# Shaping a minibinder for carboxyvinyl-carboxyphosphonate phosphorylmutase

A phenylalanine projects from a helix of the target, bacterial carboxyvinyl-carboxyphosphonate phosphorylmutase, into the nonpolar side chains of a 67-residue minibinder. All structures and binding outcomes here are computed, not measured.

Target sequence: MPFPFLLTARAENLLHGRMDFDDTLRRLVAYAEAGAHVLYAPGLRTREEIIAVVRAVAPRPVNVLMGIGGVTLSVADLSECGVKRISVGSSLARAAFGGLHRAAEEIRNSGTFNYAAQALPFDQLNTLFKD

Starting binder: GLEIVFDFDEKAFLKAMEELTVAFELKDGESPEERKRNIEKTLKKYLKELRDFFKKHFTRISIRRKN

A model of the two together, with the target as the first chain:
């Protein structure tokens, strides 16, 4: 981008109850008023919380963190809430390594190769990497 | 018994994995089909980064007998 620096402002205080959420909301609004281009609060867990943040900082885009346990919101759910970015951190890399780890444990512990039924065929892998 | 050995430069591997992140942009006015295609494009690029990550940091996987 030739001109404006995109600033993402992050509030990390959403860990304890409703009082912490209200404080998080006030912080994100203050960040938006200070010129943040994207607003981000890891720890938003419910549709209601996300909608409240999106409305409060509109029209500024909101980023949410997915790929953590205990949260079941889908991409479609988040789109309906007005979310503009979904971060998953390193969770996809860790999921891939977890598959390798579980396969290695099967060989070590059971001496079997049943994991191969879940492995992608090489032709399918090639398709994933082609344009 | 038998053991499976993963031979990594552990510090470099863990740092690179932590930095191997991805995010999905949701564009105004996109149809569900357009959103799916955009997500697929992002995932395709990410999978190439993941492939390169394994090539750079994976030196070997072996099975050896333990005394």
């Amino acid at each position: 981008m030739p001109f404006p620096f995109l600033l993402t402002a992050r509030a990390e205080n959403l860990l304890h109850g409703r009082m912490d959420f209200d404080d998080t909301l006030r912080r994100l609004v203050a960040y938006a008023e200070a010129g943040a281009h994207v607003l981000y609060a890891p720890g938003l867990r419910t549709r209601e919380e996300i909608i409240a943040v999106v409305r409060a900082v509109a029209p500024r885009p909101v980023n949410v963190l997915m790929g953590i346990g205990g949260v079941t919101l889908s991409v479609a759910d988040l789109s309906e809430c007005g979310v503009k970015r979904i971060s998953v951190g390193s969770s996809l890399a860790r999921a891939a390594f977890g598959g390798l780890h579980r396969a290695a444990e099967e060989i070590r512990n059971s001496g079997t190769f049943n994991y191969a039924a879940q492995a992608l065929p090489f032709d399918q892998l090639n398709t994933l990497f082609k344009d | 018994g038998l053991e499976i050995v993963f031979d990594f430069d552990e510090k470099a591997f863990l740092k690179a994995m932590e930095e191997l992140t991805v995010a999905f942009e949701l564009k105004d006015g996109e149809s569900p089909e357009e959103r799916k295609r955009n997500i697929e494009k992002t995932l395709k690029k990410y999978l190439k980064e993941l492939r390169d990550f394994f090539k750079k940091h994976f030196t070997r996987i072996s099975i050896r007998r333990k005394n």

That phenylalanine is target F97. Nearby, the binder's second strand pairs with the target strand running from R85 to G89. Each step alters the current lead, initially the starting binder.

## Step 1: F58→Y

Problem: Binder loop residue F58 rests against target F97 and L100. Could F58→Y boost predicted binding?

Solution: No, it likely stays level, and the lead is unchanged. Y58 makes no steady target contact, while binder I4 reaches target R108, perhaps compensating.

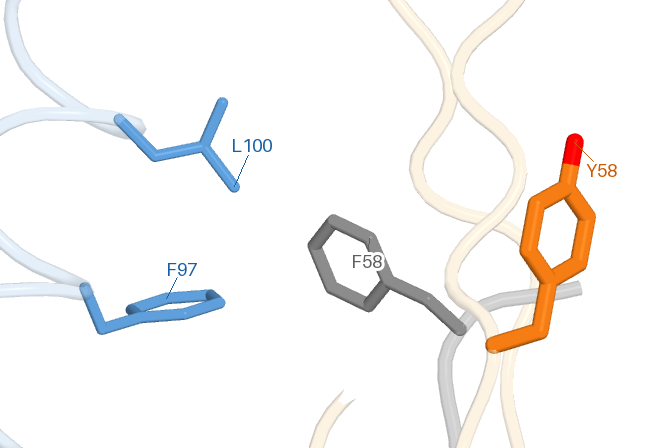
F58→Y beside target F97 and L100, with the old side chain gray, the new one orange and target residues blue. Dashes in these pictures mark polar contacts in a single prediction; some don't hold up in repeat predictions, and the text doesn't count them.

## Step 2: L20→T + L26→Y

Problem: In the binder's loops, L20 touches target A93, while L26 meets target S79, K84 and I86 and shares a backbone hydrogen bond with K84. Is L20→T + L26→Y a predicted gain, loss or neutral change?

Solution: A predicted loss, so both are discarded. The binder can no longer be placed reliably. Threonine may offer too little nonpolar surface, or tyrosine too much bulk, but neither is tested alone.

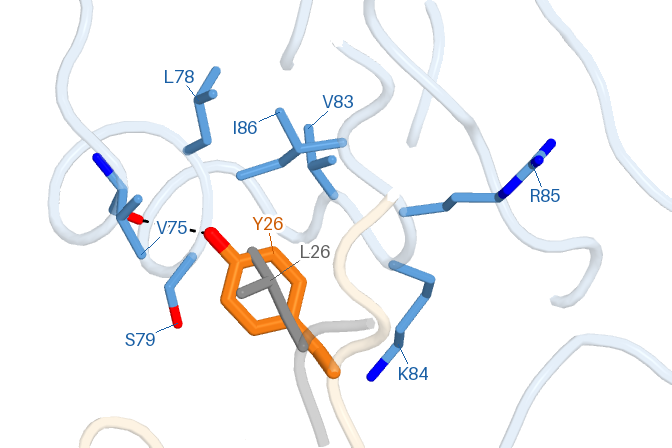
L26→Y among target residues including S79, V83, K84 and I86.

## Step 3: F58→L

Problem: The binder's loop still sets F58 against target F97 and L100. Is the F58→L variant modelled as a weaker or stronger partner?

Solution: Stronger, by prediction, and it becomes the current lead. L58 keeps the F97 contact, and binder I4, F6 and I63 now reach target R108, F97 and I107, respectively. A smaller, nonaromatic side chain may let the neighboring strands settle closer.

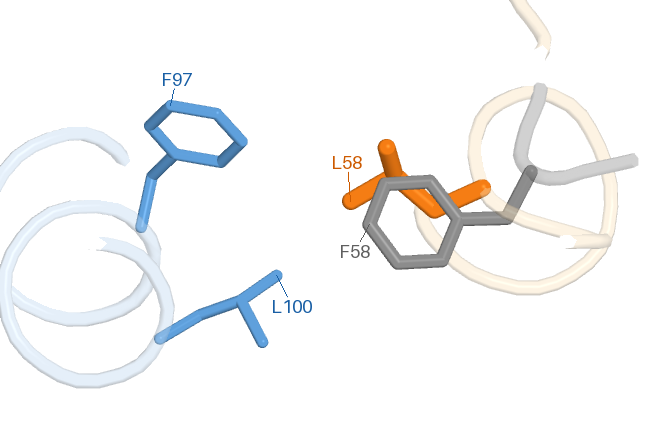
F58→L beside target F97 and L100.

## Step 4: F54→P

Problem: F54, in the binder's second helix, covers target A96. Could F54→P raise predicted affinity?

Solution: No, it is expected to reduce binding and is dropped. P54 loses A96, and binder I4, F6 and M17 lose target R108, F97 and R94, respectively. Removing the aromatic ring, perhaps while distorting the helix, seems to disturb the surrounding packing.

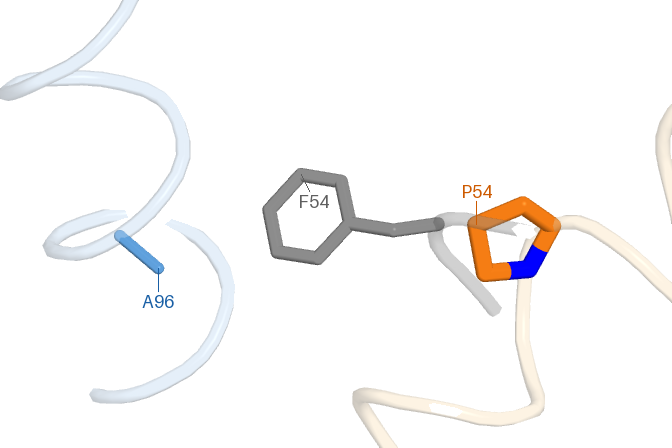
F54→P beside target A96.

## Step 5: F6→Y

Problem: F6, on the binder's first strand, lies against target F97. Should F6→Y be labelled gain, loss or neutral for predicted binding?

Solution: A predicted gain, carried into the current lead. Y6 retains F97 and both touches and hydrogen-bonds to target H101, while binder L58 reaches target L100. The hydroxyl probably adds a polar anchor without sacrificing aromatic packing.

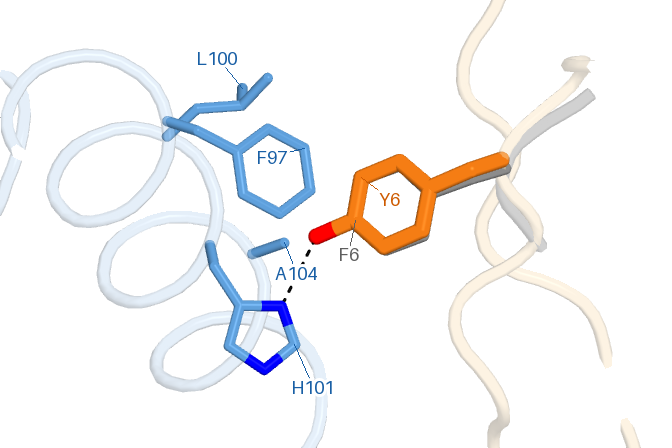
F6→Y with target F97, L100, H101 and A104.

## Step 6: L2→K

Problem: L2, on the binder's first strand, touches target R108. Does L2→K make a weaker or stronger predicted partner?

Solution: Apparently neither, so leucine stays. K2 still meets R108, and binder F54 touches target A96. Lysine's hydrocarbon stem may stand in for leucine.

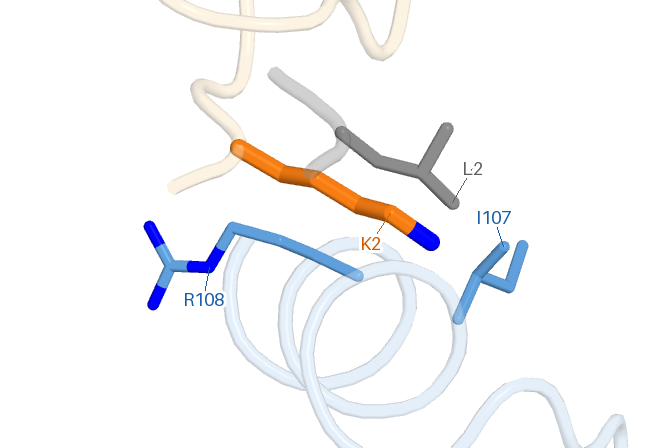
L2→K near target I107 and R108.

## Step 7: Y6→N

Problem: Binder strand residue Y6 touches target F97 and H101, hydrogen-bonding to the histidine. Could Y6→N boost predicted binding?

Solution: No, predicted binding falls sharply, and tyrosine stays. N6 holds no steady contact, binder L2 loses target R108, and binder I4 loses target A104 and E105. Asparagine can form hydrogen bonds, but probably lacks the reach and packing surface needed here.

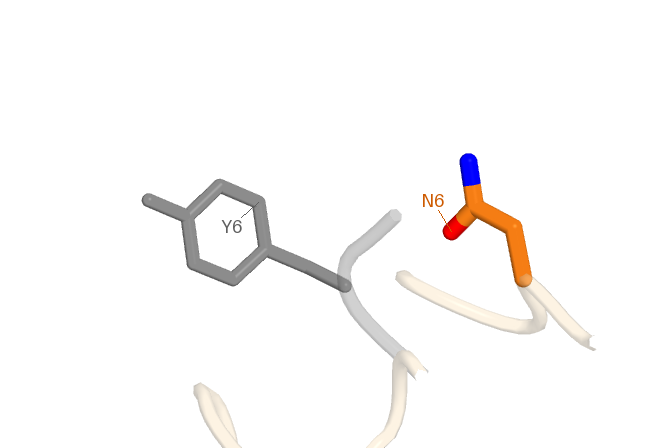
Y6→N, with the old binder overlaid on the new pose and no target residue close enough to draw.

## Step 8: A23→T

Problem: A23, on the binder's second strand, faces target R85 and S87. Is A23→T a gain, a loss or neutral for modelled binding?

Solution: Neutral, and it is not kept. T23 preserves both contacts and hydrogen-bonds to S87, while binder F54 meets target A96. The new bond may merely replace one with water.

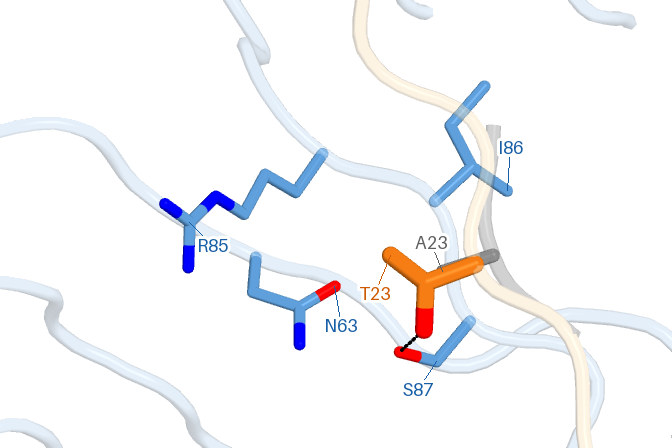
A23→T with target N63, R85, I86 and S87.

## Step 9: L58→I

Problem: Binder loop residue L58 touches target F97 and L100. Is the L58→I variant predicted to bind more weakly or more strongly?

Solution: Neither, it appears, so leucine remains. I58 keeps only F97, and binder F54 gains target A96. Either branched aliphatic side chain seems to fit.

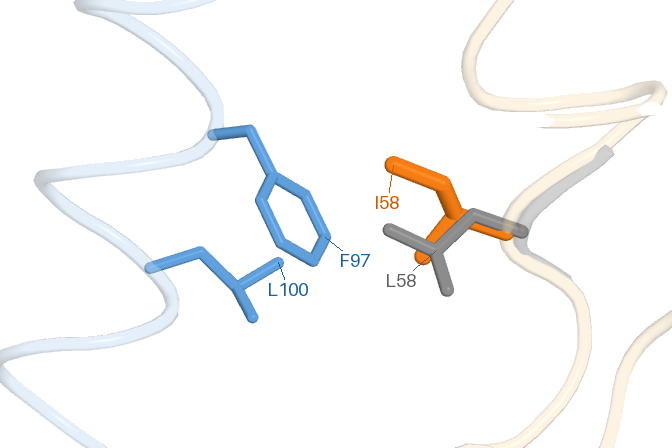
L58→I beside target F97 and L100.

## Step 10: T21→K + I61→V

Problem: Binder T21, in a loop, touches target G89, and binder I61, on the third strand, touches target L100. Could T21→K + I61→V improve predicted affinity?

Solution: No, it likely stays level, and neither is retained. Both contacts persist, and binder F54 meets target A96. Lysine's charge may point into solvent, while valine preserves a branched nonpolar surface.

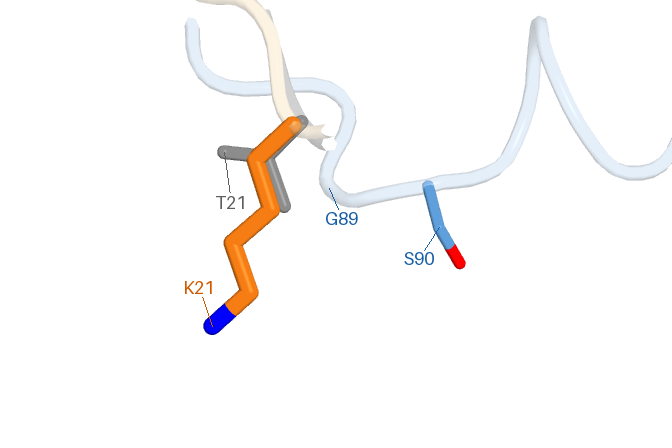
T21→K near target G89 and S90.

## Step 11: A23→D + Y46→I

Problem: Binder strand residue A23 meets target R85 and S87. Binder Y46, in the second helix, touches target L92 and hydrogen-bonds to the backbone of target A93. Is A23→D + Y46→I a predicted gain, loss or neutral change?

Solution: Neutral, leaving the lead unchanged. D23 keeps both neighbors and hydrogen-bonds to S87, while I46 loses its hydrogen bond and only grazes L92. Binder V22 adds packing against target V88. Gains and losses may cancel.

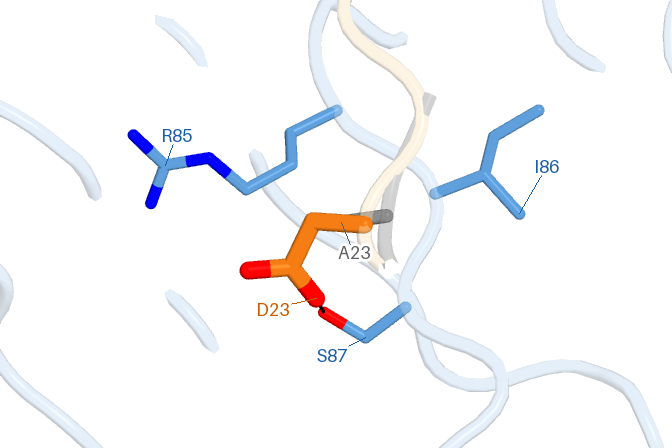
A23→D beside target R85, I86 and S87.

## Step 12: K45→P + R65→P

Problem: Neither K45, in the binder's second helix, nor R65, on its third strand, steadily touches the target. Is the K45→P + R65→P variant a weaker or stronger predicted partner?

Solution: Stronger, the prediction suggests, and it becomes the current lead. Neither proline makes steady target contact. Binder F54 gains target A96, as in several neutral steps, and binder I39 loses target V75. The contacts do not explain the result, and neither substitution can be credited alone.

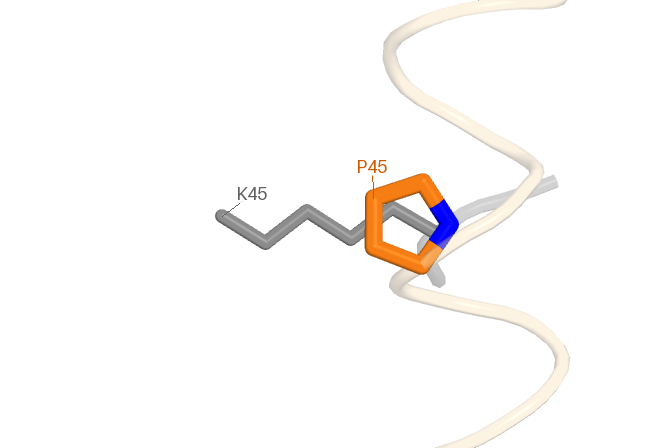
K45→P, with no target residue close enough to draw.

## Step 13: E19→N

Problem: E19, in the binder's first helix, has no lasting target contact. Could E19→N boost predicted binding?

Solution: No, it likely stays level, so glutamate remains. N19 also finds no steady partner, though binder I61 meets target L100. The charge here probably matters little.

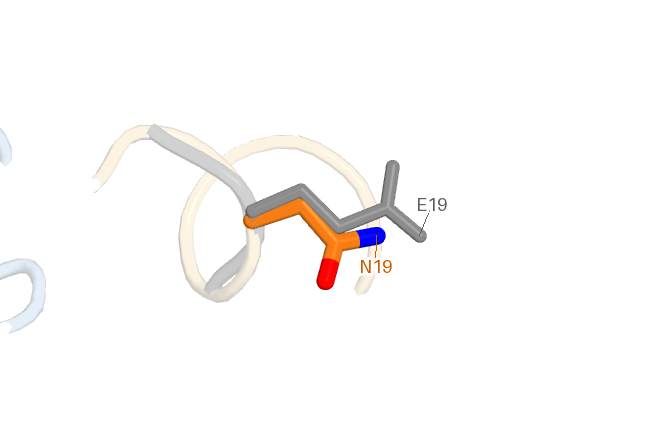
E19→N, with no target residue within drawing range.

## Step 14: F8→M

Problem: Binder loop residue F8 leans on target F97. Does F8→M count as gain, loss or neutral for predicted binding?

Solution: Neutral, and it is set aside. M8 loses that contact, while binder I61 gains target L100. Other binder residues around F97 may make this ring dispensable.

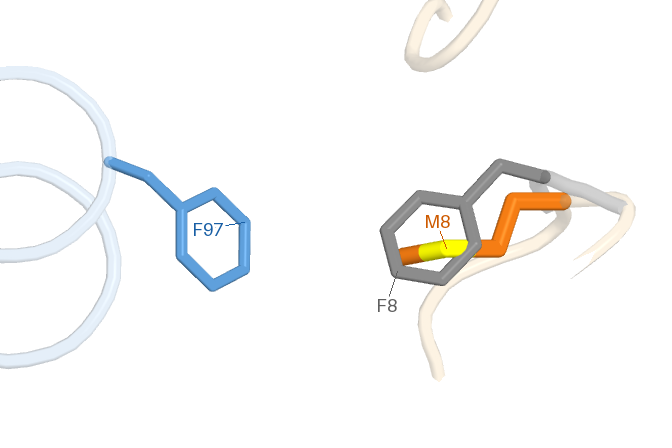
F8→M near target F97.

## Step 15: L2→K + E25→D

Problem: On the binder's first and second strands, L2 touches target R108 and E25 touches target R85. Does L2→K + E25→D give a weaker or stronger modelled partner?

Solution: Apparently neither, so the lead stands. K2 keeps R108, and D25 forms a salt bridge with R85. Binder I61 gains target L100, while binder I63 loses target A104. The cost of shedding water may offset the charge pairing.

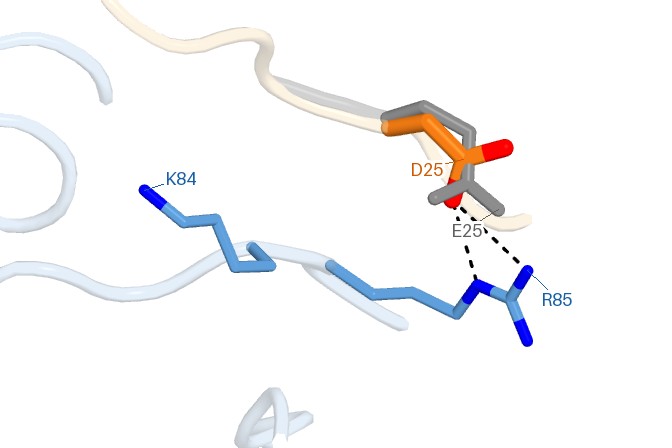
E25→D beside target K84 and R85.

## Step 16: I61→R + I63→A

Problem: On the binder's third strand, I61 brushes target L100 and A104, and I63 nestles against target A104, I107 and R108. Could I61→R + I63→A raise predicted affinity?

Solution: No, predicted binding drops greatly, and both are discarded. Neither new residue holds a steady contact, binder L2 loses target R108, and binder I4 loses target A104 and E105. Adding charge and removing bulk probably loosens this nonpolar cluster, though their separate effects are unknown.

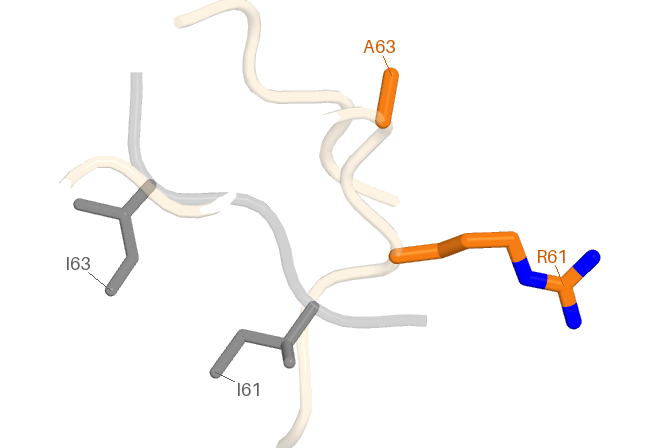
I61→R + I63→A, with the old binder overlaid on the new pose and no target residue close enough to draw.

## The resulting design

The best design carries F6→Y + K45→P + F58→L + R65→P and is predicted to bind far better than the start, with a confidently modelled interface.

Final binder: GLEIVYDFDEKAFLKAMEELTVAFELKDGESPEERKRNIEKTLKPYLKELRDFFKKHLTRISIRPKN

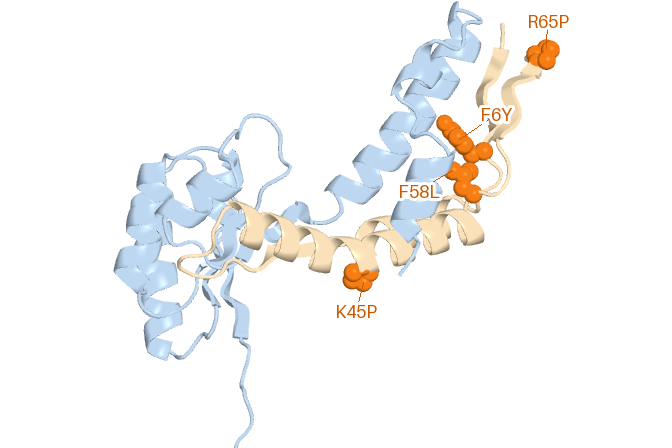
The final complex, with the target pale blue, the binder pale orange and side chains that differ from the start as orange spheres.

## What does this target want from a binder?

The predictions favor nonpolar cover along the target helix from A93 to R108. On the binder, that means tyrosine at 6 to span target F97 and H101, leucine or isoleucine at 58, phenylalanine at 54, and branched nonpolar residues at 61 and 63, supported by I4, F13 and M17.

The favored design also pairs the backbone of binder V22, F24 and L26 with target K84 to G89, keeps leucines at 20 and 26, and forms salt bridges from binder D28 and K48 to target K84 and D131. Its two prolines help as a pair, for unclear reasons.

The predictions argue against asparagine at 6, proline at 54, and the combinations L20→T + L26→Y and I61→R + I63→A. Variants adding polar bonds to target S87 or R85 bring no computed advantage.